# Shaping a nanobody against a HAD family phosphatase

The starting design is a 122-residue nanobody, modelled against a largely helical surface of a HAD family phosphatase from a Phycisphaerales bacterium. Every structure and binding effect described here is computed, not measured.

Target sequence: MSGHGEGGWGGRGEIRAVVFDLGGVVVKICRSWKEACAAAGEPFHEIAMSPEVLAARKALVRRFEVDAMGEAEFFEAVAGTTGGLYSAEQFRRIHEAWILAEYPGVAGLIDELHDAGVTTGVLSNTNACHWRQLAPHASIAGHKAKFATPAKVRHLHASHLLKLAKPERAIYDEFARLVSLSPGSLLFFDDLEENVHGARGAGWKAEQVDHTGDTAAQMRGHLRTHGVL

Starting nanobody, numbered sequentially rather than by an antibody scheme: QVQLQESGGGLVQPGGSLRLSCSASGSTDDISLMGWYRQALGKQRELVANILSDGTADYIDSVKGRFTISRDNAKNMVYLQMNSLKPEDTAVYFCNARERGYPFAFGRDDYWGQGTQVTVSS

Folding the sequences together gives this model.
């Protein structure tokens, strides 16, 4: 029986899917170029952060993020923005070092949701290079993702595969279409306010996660408030 | 590399109206979310309203129905129409612009204006 009354009936019947961002929610990531250089064991050069170079790098990232340029092409182009101070291989190593670890407790939370009859998904702004660390790649023989938690969800989607990016309305509409659920039955977690706001604008429920804390605990609190757990 | 300039603050009687304006200049191509925050004396800065480039807006509960945020993308302007003002709305109002996040490439930048005082005298 659908919950058409106000208030008291909620929980599993209304929310049918819980959808996670990756960076800052499921996986810990670098928060600056300097941190990423350190994580990769590569030098930090100030020119990479100059306004002109940074603007050029961001434009290239926007294209790579939606598969509008290939991986080799991307690393050659982004290295070129620095006038040769970084090679393409140095940029690749820094880029690959960006993902640091998994947040504790998220894998268990996904199991709990599945046990409660709630499906799960991922909706990430990412790229083909990072995706190899986050998801199994059927086209690459013997490949295993470095971080196993993202692939525990039932609906694993990313900007470079959808060719759309958060916070634009279209990516939320496409996700809802792919999972065949109404927007109002989706609960989204993201650490970026604009992405939460975009999801709400598309009719989803959404909550912001503080990436500096215990993300699983925060999400459990929200799940209880929404009557899911 | 984004500069924000507010205008439109001032002194107003309870029940009155003000319209705040904020212009954004510089490298605005990556700005996805703009909004207004306020900080009353001795309090933390709090969100008032924000708006995405497609016009999708959100408000804190205490201002819903009284305040309207709007955005002119061609002019890089954001506005806050404040109606039915109350003494508890007294605060410095800050314009904020937030870059789209690039979680697997860069940190993101927030940009803040200098603030404009709104005083609702009892």

The binder's CDR1 and CDR2 lie mainly against the target's Glu193, Glu194 and His197. In CDR3, Tyr102, Phe104 and Phe106 pack along a surface that includes target Lys58, Val61 and Trp98, while nearby charged residues form salt bridges. Each step changes the working design, meaning the best so far, and is compared with it.

## Step 1

Do D54G and R108E together help or hurt?

Prediction: They hurt, so neither is kept. Binder Arg108 forms a salt bridge with target Glu194, and Glu108 puts a negative charge beside that same acid. Repulsion is a plausible cause, though the binder also loses Asp54's faint contact with target Arg169.

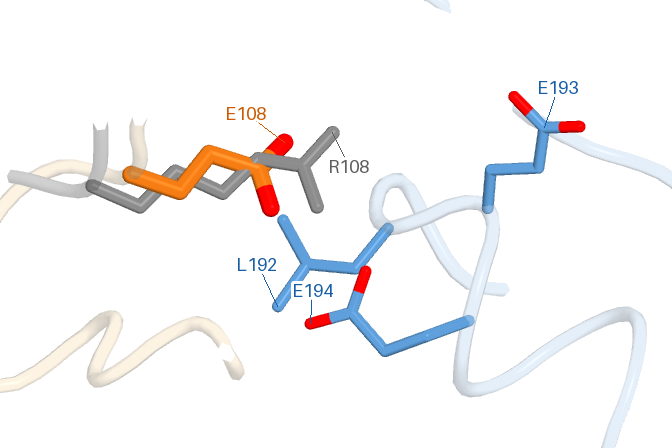
R108E near target Leu192, Glu193 and Glu194, with the old side chain gray, the new one orange and target residues blue. Throughout, dashed lines are the polar contacts of just the one model drawn; only those that persist from model to model count as bonds in the text.

## Step 2

Do D58E, G101Y and P103S strengthen or weaken the complex with the target?

Prediction: They do neither, and the working design stands. Binder Glu58 keeps the salt bridge to target Arg200, and Tyr101 adds packing on target Leu192. However, Ser103 loses the backbone hydrogen bond to target Trp98, and binder Phe104 leaves target Val27, Ile29 and Ile99. Gains and losses may cancel.

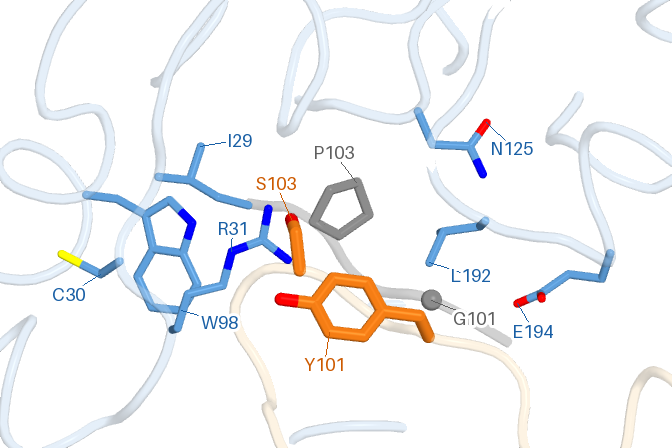
G101Y and P103S with target Ile29, Trp98, Asn125, Leu192 and Glu194.

## Step 3

Consider Y102E with R108W. Do they raise, lower or preserve binding?

Prediction: They lower it sharply and are dropped. The complex cannot be placed reliably, so the new contacts are unknown. The binder gives up Tyr102's packing on target Lys58, Val61 and Arg62, along with Arg108's salt bridge to target Glu194. Either loss could matter.

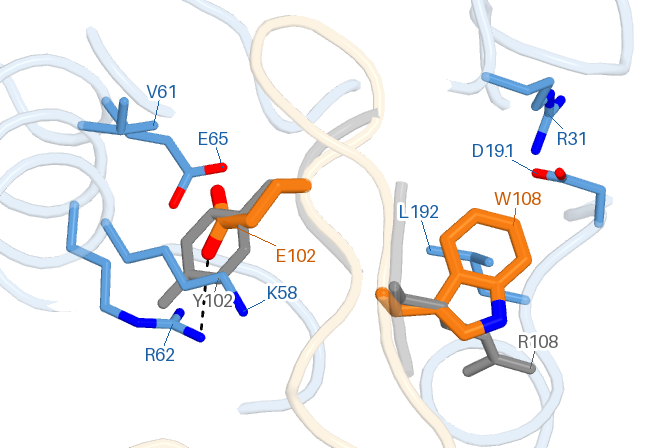
Y102E and R108W with target Lys58, Val61, Arg62, Glu65 and Leu192.

## Step 4

Do D30T, R100K and D109L help or hurt?

Prediction: They hurt badly, leaving no trustworthy arrangement, and are discarded. Binder Asp30 pairs with target Arg62 and Arg100 with target Glu65, while Asp109 only grazes target Lys58. Threonine removes the first charge pairing and the shorter lysine might disturb the second, but the effects cannot be separated.

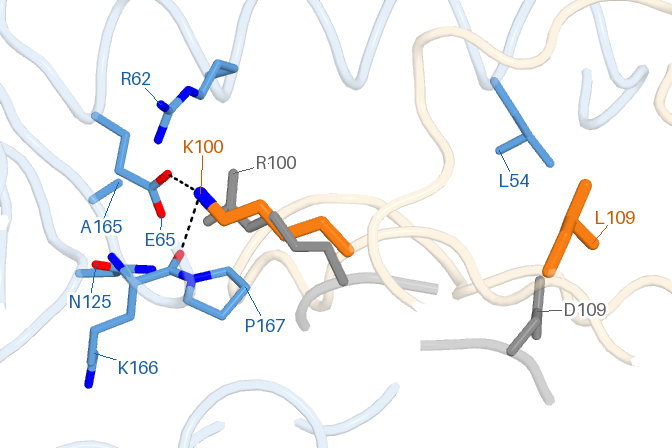
R100K and D109L with target Leu54, Arg62, Glu65 and Lys166.

## Step 5

Does S32V strengthen or weaken the complex?

Prediction: It does neither, and is not adopted here. In CDR1, Ser32 only brushes target Pro167 and Glu194, whereas valine packs on both. Its branched, nonpolar side chain suits a proline ring, but the added contact apparently offers little alone.

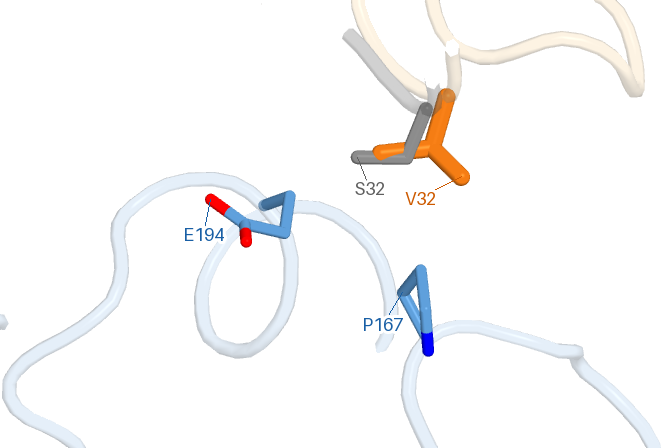
S32V beside target Pro167 and Glu194.

## Step 6

Consider S32V, D58E and P103S together. Do they raise, lower or preserve binding?

Prediction: They raise it, and all three enter the working design. Binder Val32 packs on target Pro167 and Glu194. Ser103 keeps the backbone hydrogen bond to target Trp98 and adds one that proline's side chain cannot make, to the backbone of target Asn125. Glu58 stays against target His197, though the salt bridge to Arg200 is absent here. Each change has already appeared in a neutral step, so the benefit may depend on the combination.

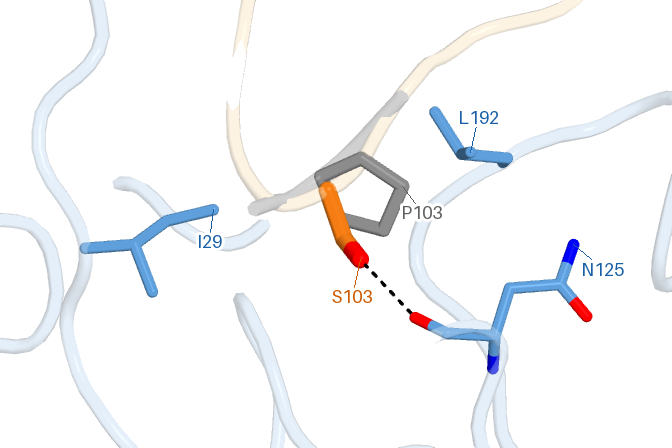
P103S with target Ile29, Asn125 and Leu192.

## Step 7

Does T56L help or hurt?

Prediction: It hurts, so threonine stays. In CDR2, Thr56 lightly touches target His197 and Gly201, and leucine packs on both. The added contact does not explain the decline, though a bulky side chain may sit awkwardly so close to the target helix.

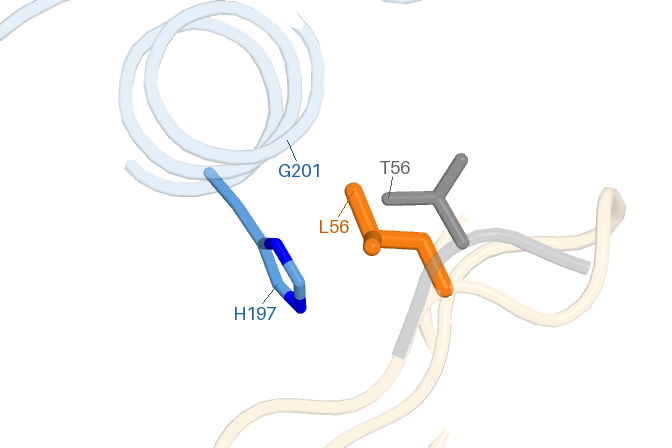
T56L beside target His197 and Gly201.

## Step 8

Do L52I and F106S strengthen or weaken the complex?

Prediction: They do neither, and are set aside. Binder Ile52 keeps leucine's packing on target Glu194 and His197 but loses Pro167. Ser106 trades phenylalanine's contacts with target Leu54, Arg57 and Lys58 for one with target Ser32. This suggests the ring contributes less than its contacts imply.

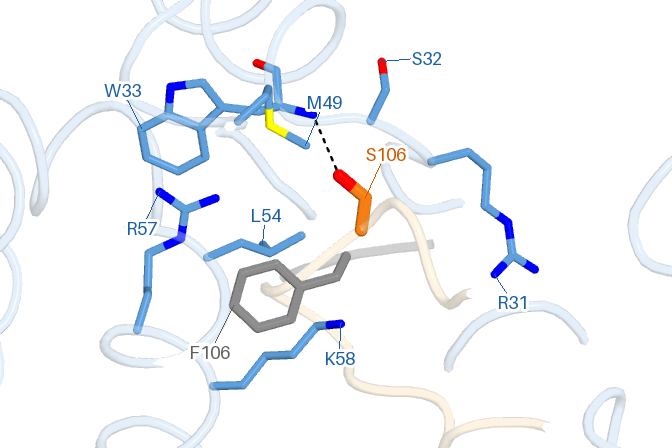
F106S with target Ser32, Leu54, Arg57 and Lys58.

## Step 9

Consider T56S. Does it raise, lower or preserve binding?

Prediction: It raises it, and joins the working design. Where Thr56 only skims the helix, binder Ser56 makes a backbone hydrogen bond to target His197. Threonine makes that bond in the starting design too, so dropping its methyl group may simply ease the approach. Together with the leucine result, this suggests a preference for a small side chain.

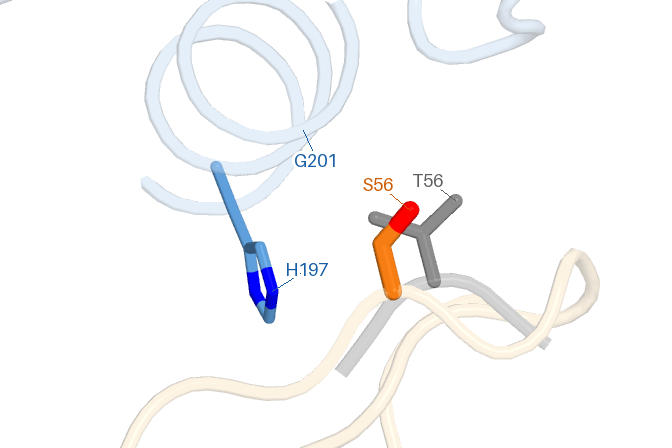
T56S beside target His197 and Gly201.

## Step 10

Does F106G help or hurt?

Prediction: Neither, and the working design is unchanged. The binder's packing on target Leu54, Arg57 and Lys58 gives way to glancing contacts with Met49, Arg57 and Trp98. With the entire side chain removed at no evident cost, Phe106 looks dispensable.

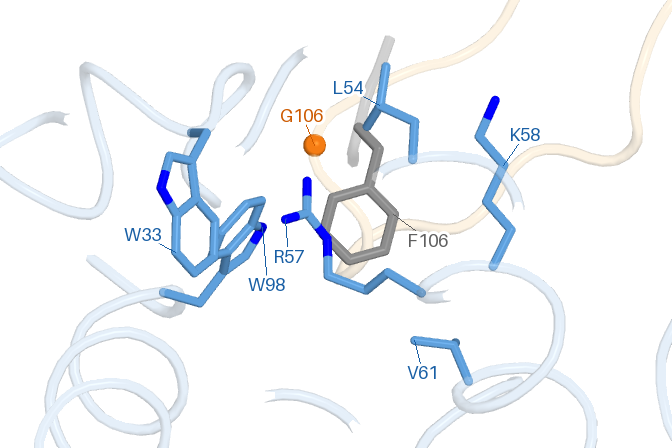
F106G with target Leu54, Arg57, Lys58 and Trp98.

## Step 11

Do E99G and F106V strengthen or weaken the complex?

Prediction: They weaken it, and neither is kept. Binder Glu99 loses its salt bridge to target Lys58, although binder Asp109 takes up that partner. Of phenylalanine's contacts, Val106 keeps only target Leu54. Since position 106 tolerates serine and glycine, E99G is the likelier cause, but it is not tested alone.

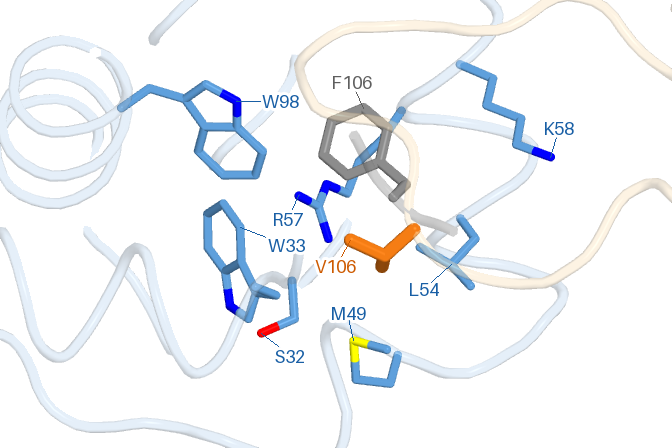
F106V with target Leu54, Arg57, Lys58 and Trp98.

## Step 12

Consider R98G, R100P and F104S. Do they raise, lower or preserve binding?

Prediction: They lower it greatly and are rejected, with no dependable model of the complex. The binder's arginines can no longer pair with target Glu193 and Glu65. It also loses the Phe104 ring, which nestles among target Val61, His95, Trp98, Asn127 and His130. Glycine and proline could reshape CDR3 as well, so no single change can be blamed.

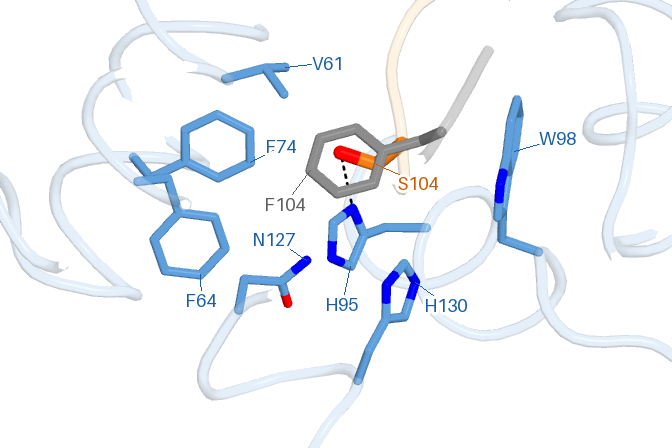
F104S with target Val61, His95, Trp98, Asn127 and His130.

## Step 13

Does L33R help or hurt?

Prediction: It hurts severely, so leucine stays. Binder Leu33 packs on target Glu193, Glu194 and His197. Arginine forms a salt bridge with Glu193, but binder Asn50 loses its hydrogen bonds to Glu193 and His197, and Leu52 leaves target Pro167. The long, charged side chain probably disrupts more than its salt bridge repays.

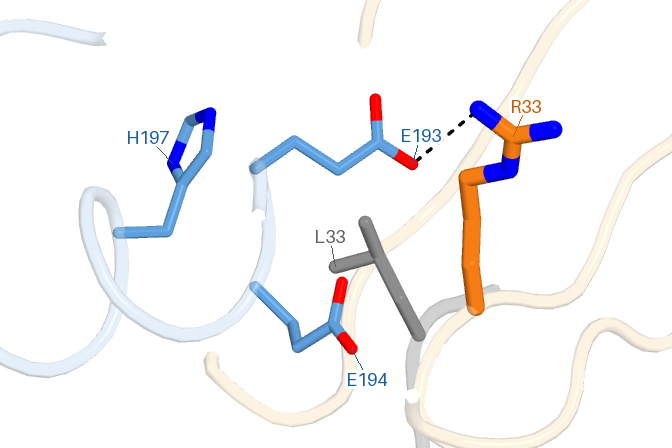
L33R beside target Glu193, Glu194 and His197.

## Step 14

Do D29W, R98Q and R108L strengthen or weaken the complex?

Prediction: They weaken it greatly and are dropped. Binder Trp29 packs on target Lys58 and Ala59, where aspartate only grazed Arg62. Gln98 reduces the salt bridge with target Glu193 to a hydrogen bond, and Leu108 swaps the one with Glu194 for packing on Leu192. Binder Ser103 and Phe104 also lose contacts. Removing positive charge opposite the acidic pair is a plausible contributor.

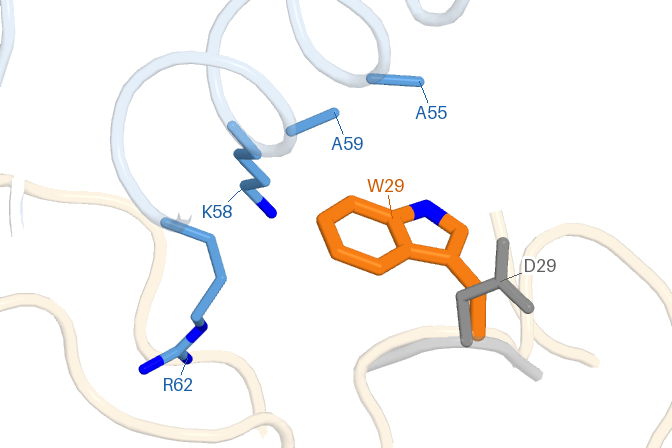
D29W with target Ala55, Lys58, Ala59 and Arg62.

## Step 15

Consider G101Y with F106G. Do they raise, lower or preserve binding?

Prediction: They raise it, and both are kept. Binder Tyr101 packs on target Leu192, replacing glycine's backbone hydrogen bond to Glu194, while Gly106 makes only faint contacts. Binder Arg98 gains a salt bridge to target Glu194 and Ala105 a backbone hydrogen bond to target Arg57, although Leu33 loses some packing. F106G alone is neutral, which points to the tyrosine. Yet G101Y is also part of neutral step 2, so it may need the glycine or the other retained changes.

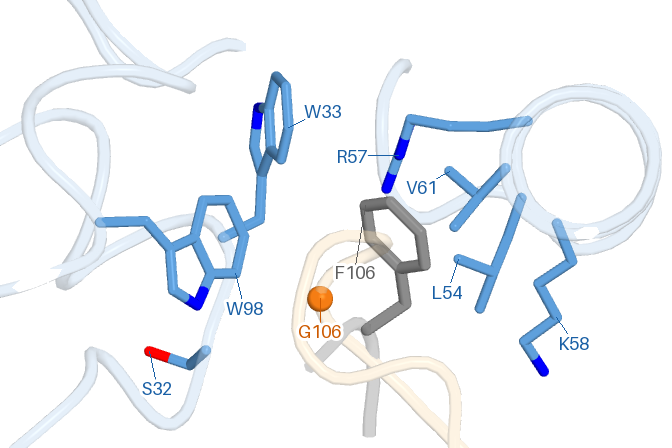
F106G with target Ser32, Trp33, Leu54, Arg57, Lys58 and Trp98.

## The resulting design

The best design overall comes from step 15 and carries S32V, T56S, D58E, G101Y, P103S and F106G. It is predicted to bind far better than the start, with a confidently modelled interface.

Final sequence: QVQLQESGGGLVQPGGSLRLSCSASGSTDDIVLMGWYRQALGKQRELVANILSDGSAEYIDSVKGRFTISRDNAKNMVYLQMNSLKPEDTAVYFCNARERYYSFAGGRDDYWGQGTQVTVSS

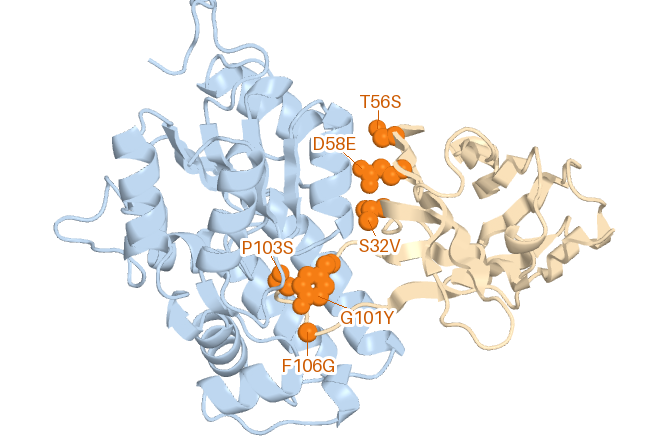
The whole final complex, with the target pale blue, the binder pale orange and side chains that differ from the start as orange spheres.

## What does this target want from a binder?

The predictions favor arginines at binder positions 98 and 108, facing target Glu193 and Glu194. They also favor keeping acids at binder positions 30, 54, 58 and 99, which in the final model pair with target Arg62, Arg169, Arg200 and Lys58, respectively. Aromatic rings carry much of the packing: binder Tyr101 on target Leu192, Tyr102 along target Lys58 to Glu65, and Phe104 against target His95 and Trp98. The evidence for all these positions comes from grouped changes.

Near the target's Glu194 and His197, the predictions favor Val32, Leu33, a hydrogen-bonding Asn50 and a small Ser56 on the binder. Serine suits binder position 103 in combination, and 106 needs no side chain. They disfavor arginine at binder position 33, bulk at 56, and combinations that strip CDR3 of its salt bridges or the rings at 102 and 104.